Q: The target is UPF0102 protein SAMEA3545267_01512 from Clostridia, with this sequence: MSDRLSRGKLGEDITADYLCKNDFEVVARNYHSRYGEIDIIAKNSEFIAFVEVKARNEKALERPAAAVTSAKRRKIIQTALIFLSEFEYDLQPRFDVCEITIDNRTNMLIELNYIENAFDTEGFL

The starting minibinder is: MIIDVTVDVDDEGRARVRAEIDGERFETLVPPADEAGRQLAVMYDLAYAARRHGYSRVRQLDLAEFASGRPRVRLIR

Backbone model:
Amino acid sequence: MSDRLSRGKLGEDITADYLCKNDFEVVARNYHSRYGEIDIIAKNSEFIAFVEVKARNEKALERPAAAVTSAKRRKIIQTALIFLSEFEYDLQPRFDVCEITIDNRTNMLIELNYIENAFDTEGFL
Amino acid sequence: MIIDVTVDVDDEGRARVRAEIDGERFETLVPPADEAGRQLAVMYDLAYAARRHGYSRVRQLDLAEFASGRPRVRLIR
């Protein structure tokens, strides 16, 4: 019933902690616009990363994670443009995906896969 | 690549994590936590270390092995 929602929050927490250990500072979570939402926005000295978190259960190990659809990419890009119009950063934008596989019964982390530059944003930049 | 990870919990509840990645020793200390929290922290630290060696993905092979203190982890590029 709410397993997807709690797994999604755990996956975001895991991803945020991972980003911090990799010298990123999380500047926003669940940033939304009229077009969509971005799960995590994080920056370091070179990049500002707009991160999509895909939290899956153990059955996800049977198949590769699906690519972010073009419709989802558009929503993320549009929301990132709004974020960048509101906040001044002199950093290179990057769109990342973090795939998190969590065991439903124990909430233990089975797999973490962080994908930098998961999709191209030629129209955005 | 599959690596053997050693997780030793001390009297204060901290966990000393040891492994070897591509011939290089990795060791870290995880703060006190319950088993699930400890397992998450171990996976965070392994993912960070593995990234430095070019592995973008980490997977624990069998979650039941974590309780033994000797989990096996697969590193994938």

A: Every structure and effect described here comes from computed predictions, not from measurement.

Q: The first step is p.Tyr48Val in the binder. Might this variant be expected to bind the target more poorly?

A: No; it should bind better, and it becomes the running best. In the binder's first helix, Tyr48 lies against target Lys21 and Asn22, while valine keeps only Lys21. A compact side chain may fit more easily beside this target helix, but the contacts alone do not explain the gain.

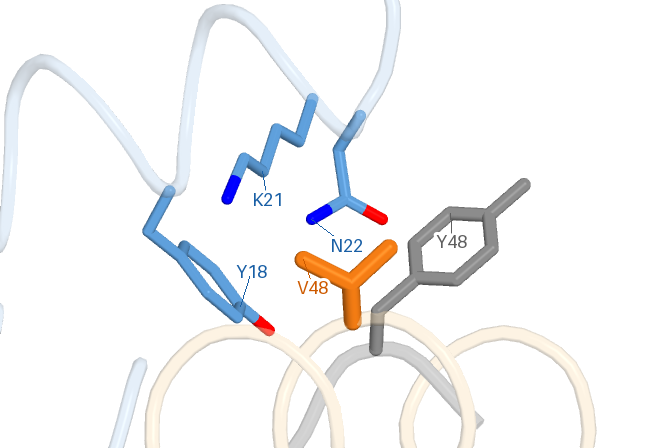
Binder p.Tyr48Val, with the old side chain in gray, the new one in orange, and target Tyr18, Lys21 and Asn22 in blue. Dashes in these pictures mark polar contacts in a single prediction; only those that persist from model to model count as bonds in the text.

Q: Does p.Leu63Phe show enhanced predicted affinity over the running best?

A: No, it is predicted to be greatly diminished, so leucine stays. Leu63, in the binder's second helix, nestles against target Asp103, Met108 and Ile110. With phenylalanine, the binder has no reliable placement, which suggests that the ring is too bulky here.

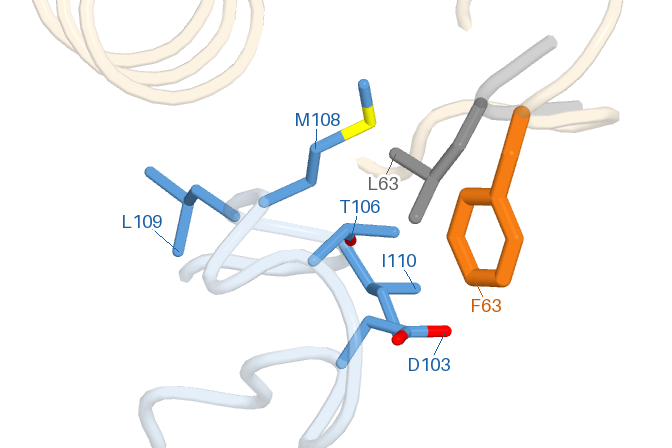
Binder p.Leu63Phe beside target Asp103, Met108 and Ile110.

Q: Is p.Arg59Tyr predicted to bind the target more strongly?

A: No, it is predicted to bind far more weakly and is dropped. Arg59, on the binder's fourth strand, touches target Ile110 and forms a salt bridge with target Glu111. Tyrosine cannot supply that positive charge, a plausible cause, although the variant's complex is too uncertain to interpret.

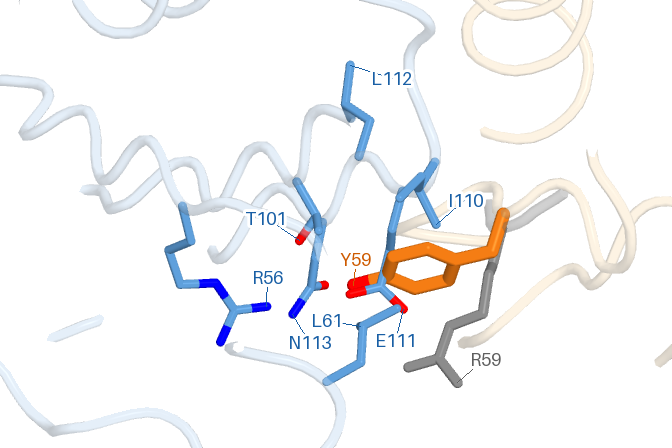
Binder p.Arg59Tyr, overlaid on the earlier pose, near target Ile110, Glu111 and Leu112.

Q: Statement: p.Arg57Leu would impair recognition of the target. True?

A: True, predicted recognition is severely impaired, and arginine stays. On the same binder strand, Arg57 rests against target Glu111 and Asn113. These polar neighbours probably suit a long, charged side chain better than a hydrophobic one, but the leucine variant gives no dependable arrangement to confirm this.

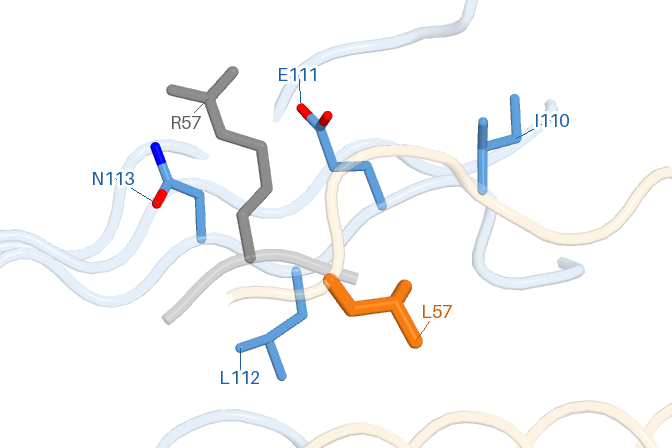
Binder p.Arg57Leu, overlaid on the earlier pose, near target Glu111 and Asn113.

Q: Might p.Met43Phe be expected to bind more poorly?

A: Yes, poorer binding is expected, so methionine is retained. Met43, in the binder's first helix, sits against target Leu109, and phenylalanine also reaches target Ile110 and Glu111. Binder Gln60 gains a hydrogen bond to the backbone of target Leu109, but binder Ala47 loses touch with target Leu112. The rigid ring may shift the helix where flexible methionine adapts.

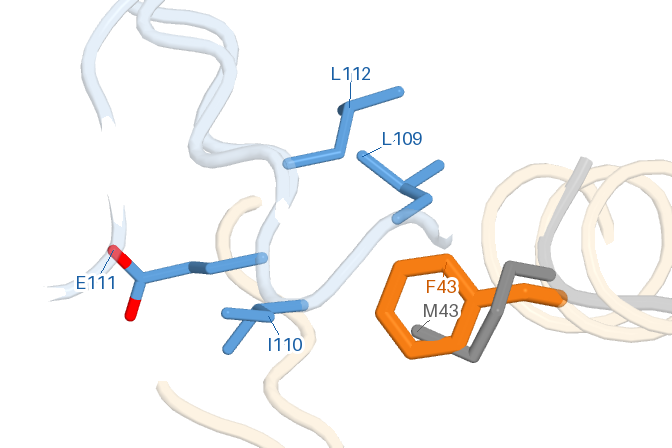
Binder p.Met43Phe with target Leu109, Ile110, Glu111 and Leu112.

Q: Does p.Leu40Ile show enhanced predicted affinity over the running best?

A: Yes, it is predicted to be greatly enhanced, and the substitution is carried forward with Val48. In the binder's first helix, Leu40 touches target Ile14 and Leu109; isoleucine keeps Ile14 and trades Leu109 for Leu10. Binder Tyr44 also gains target Lys21, and binder Val48 gains target Tyr18 and Asn22. Moving the branch closer to the backbone, with no change in size, seems to settle the two helices together.

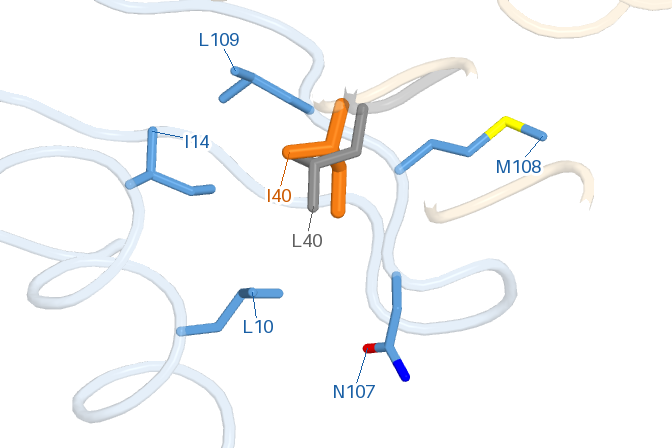
Binder p.Leu40Ile among target Leu10, Ile14 and Leu109.

Q: Is p.Tyr44Ile predicted to bind more strongly?

A: Yes, stronger binding is predicted, and it joins Ile40 and Val48 in the running best. Tyr44, between them on the binder helix, meets target Ile14, Asp17 and Lys21. Isoleucine keeps Ile14 and Asp17 and contacts Tyr18 in place of Lys21. A smaller aliphatic group probably fits better against the nonpolar surface of target Ile14 and Tyr18.

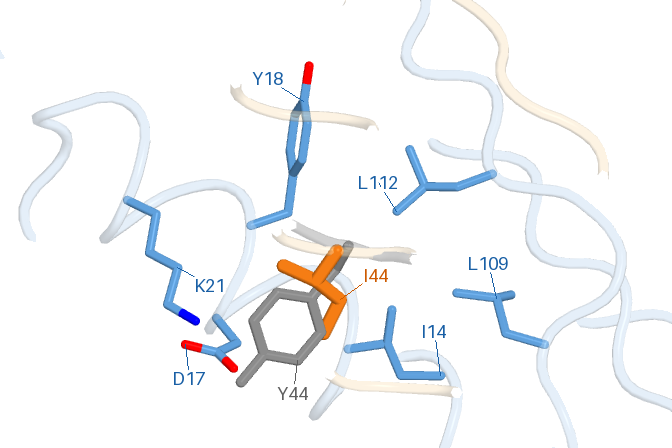
Binder p.Tyr44Ile facing target Ile14, Asp17, Tyr18 and Lys21.

Q: Statement: p.Gln60Met would impair recognition. True?

A: Not true; predicted recognition stays steady, and the running best keeps glutamine. At this position on the binder's fourth strand, either residue hydrogen bonds to target Ile110, backbone to backbone. That pairing does not involve the side chain, which may explain the tolerance.

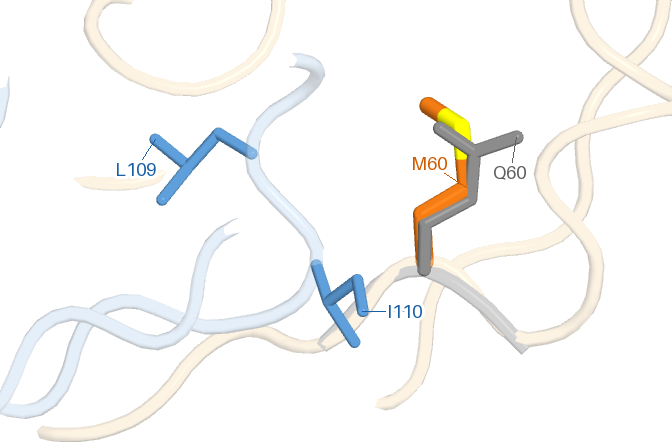
Binder p.Gln60Met beside target Leu109 and Ile110.

Q: Might p.Gln39Ser be expected to bind more poorly?

A: No; predicted binding is similar, and the substitution is not adopted. Gln39, in the binder's first helix, leans on target Met108 and Leu109 and hydrogen bonds to the latter's backbone. Serine gives up the Leu109 packing but preserves the rest. Other contacts may compensate: binder Ala36 meets target Asn107, binder Phe66 meets target Met108, and binder Gln60 hydrogen bonds to the backbone of target Leu109.

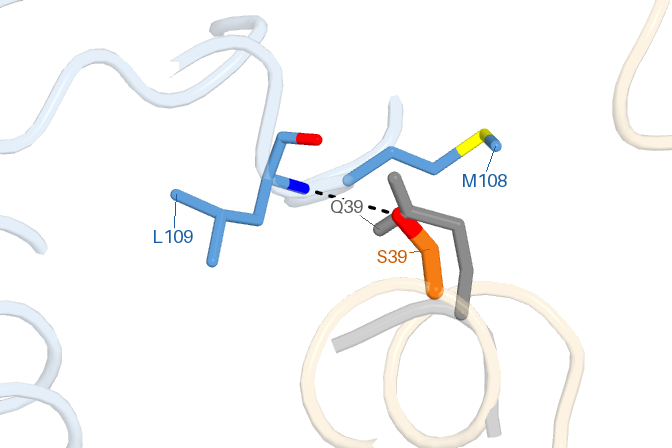
Binder p.Gln39Ser next to target Met108 and Leu109.

Q: Does p.Ala36Arg show enhanced predicted affinity over the running best?

A: No, the prediction is comparable, so alanine stays. Ala36, in the binder's first helix, only grazes target Thr106, Asn107 and Met108. Arginine makes fuller contact with Asn107, and binder Ser56 gains a hydrogen bond to target Asn113, without any evident net benefit.

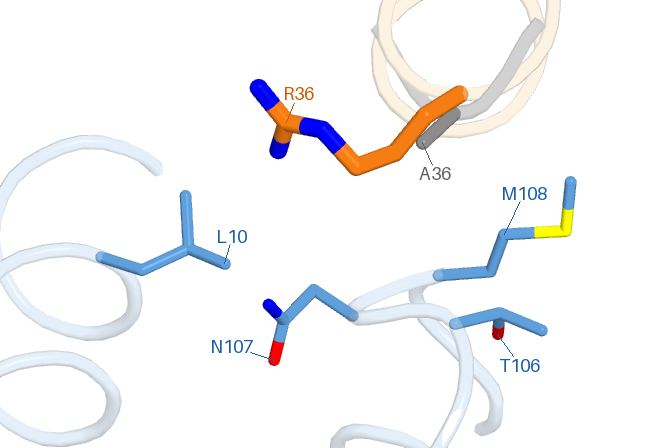
Binder p.Ala36Arg near target Thr106, Asn107 and Met108.

Q: Is p.Arg52Ala predicted to bind more strongly?

A: No, it appears comparable in the prediction, and the running best is unchanged. Arg52, in the binder's first helix, donates a hydrogen bond to the backbone of target Lys21, whereas alanine makes no consistent contact. The bond seems to add little, perhaps because holding a flexible side chain still has its own cost.

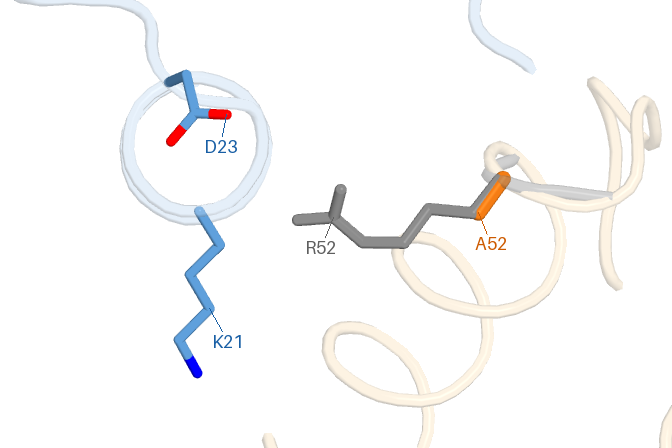
Binder p.Arg52Ala with target Lys21 and Asp23.

Q: Statement: p.Ala36Gly would impair recognition. True?

A: Not true; recognition is expected to hold steady, and alanine again stays. Its light contacts with target Thr106, Asn107 and Met108 shrink to a brush against Met108. With both arginine and glycine tolerated, this binder helix position appears peripheral.

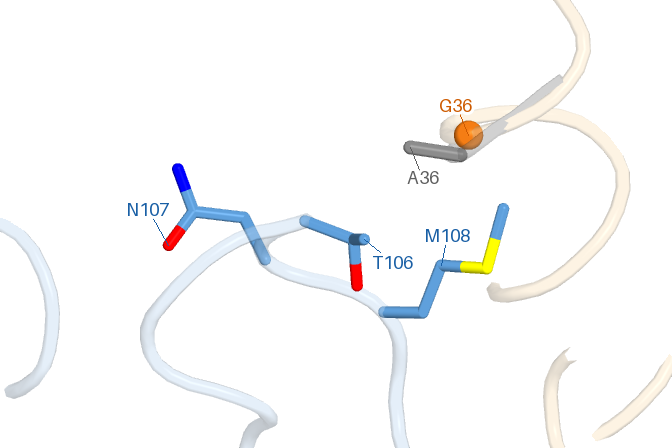
Binder p.Ala36Gly near target Thr106, Asn107 and Met108.

Q: Might p.Gln39Val be expected to bind more poorly?

A: Yes, much poorer binding is expected, and it is set aside. Binder Gln39 contacts target Met108 and Leu109, while the valine variant cannot be placed with confidence. Glutamine and serine can both hydrogen bond to the backbone of target Leu109, and valine's side chain cannot, so polarity probably matters more than length here.

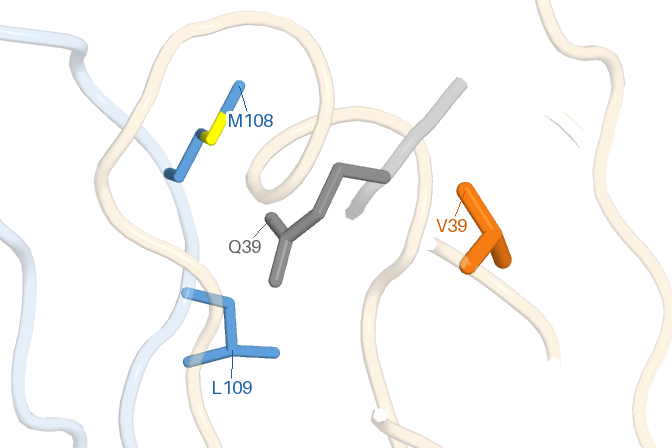
Binder p.Gln39Val, overlaid on the earlier pose, beside target Met108 and Leu109.

Q: Does p.Ile44Val show enhanced predicted affinity over the running best?

A: No, computed affinity is comparable, and isoleucine remains. Shortening this binder helix residue loses target Ile14 but retains target Asp17 and Tyr18. A compact, branched hydrophobic group seems sufficient, even without that extra reach.

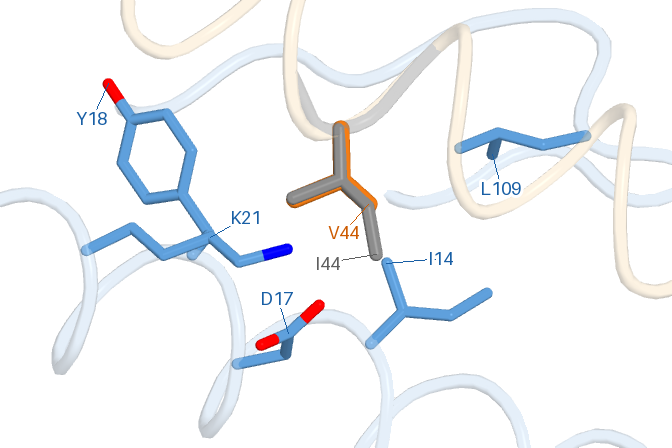
Binder p.Ile44Val facing target Ile14, Asp17 and Tyr18.

Q: Is p.Val58Tyr predicted to bind more strongly?

A: No, far weaker binding is predicted, so valine is kept. Val58, on the binder's fourth strand, pairs its backbone with that of target Leu112, and no trustworthy complex emerges with tyrosine. A backbone bond alone does not explain this sensitivity, though the large ring might disturb the strand pairing or the binder's own fold.

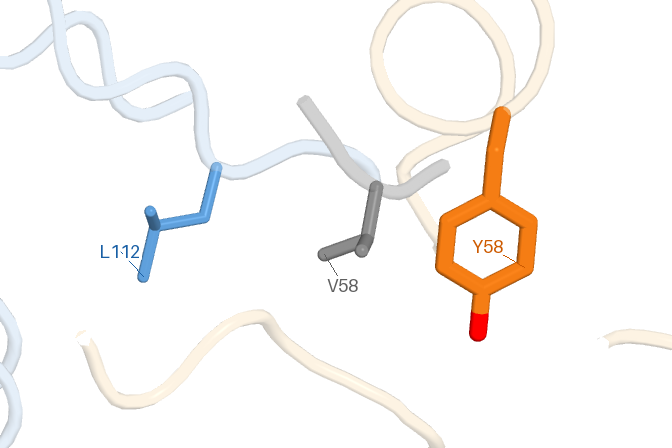
Binder p.Val58Tyr, overlaid on the earlier pose, beside target Leu112.

Q: Statement: p.Leu63Pro would impair recognition. True?

A: Not true; modelled recognition is about the same, and leucine stays. In the binder's second helix, proline keeps the contact with target Ile110 and gives up target Asp103 and Met108. Together with the phenylalanine step, this suggests that the site accepts a smaller residue more readily than a larger one.

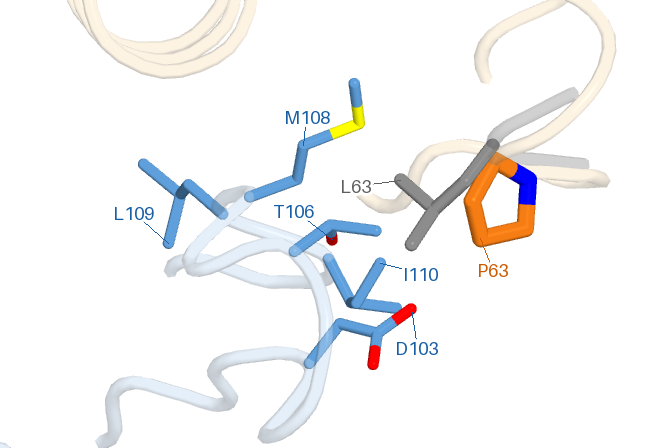
Binder p.Leu63Pro beside target Asp103, Met108 and Ile110.

Q: Which design comes out best overall?

A: It is p.Leu40Ile/p.Tyr44Ile/p.Tyr48Val, which has a confidently modelled interface and is predicted to bind far better than the start. Its sequence is: MIIDVTVDVDDEGRARVRAEIDGERFETLVPPADEAGRQIAVMIDLAVAARRHGYSRVRQLDLAEFASGRPRVRLIR

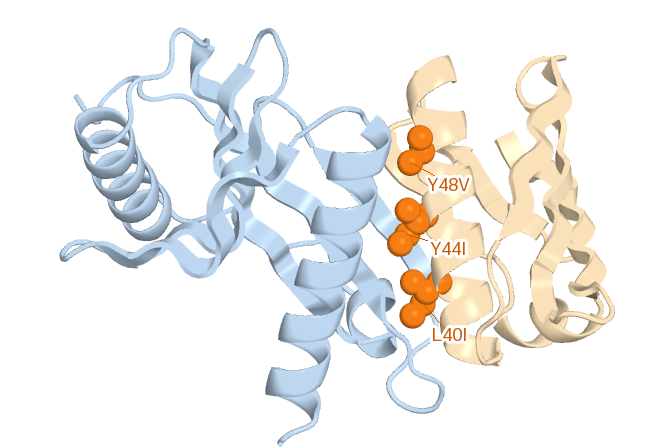
The whole final complex, with the target pale blue, the binder pale orange, and the side chains of p.Leu40Ile/p.Tyr44Ile/p.Tyr48Val as orange spheres.

Q: What does this target want from a binder?

A: The predictions favor compact, branched hydrophobic side chains against the target helix that bears Leu10, Ile14, Tyr18 and Lys21: isoleucine at binder position 40, isoleucine or valine at 44, and valine at 48. Beside target Leu109, they favor methionine at binder position 43 and a hydrogen bond donor, glutamine or serine, at 39.

They also favor a binder strand paired with the backbone of target Ile110, Leu112 and Tyr114, with binder Arg57 and Arg59 near target Glu111 and a small valine between the arginines. Binder position 63 takes leucine or proline against target Ile110, while binder positions 36, 52 and 60 tolerate the substitutions tried.

On the binder, the predictions argue against aromatic bulk at 43, 44, 48, 58 and 63, valine at 39, and exchanging the strand arginines for leucine at 57 or tyrosine at 59.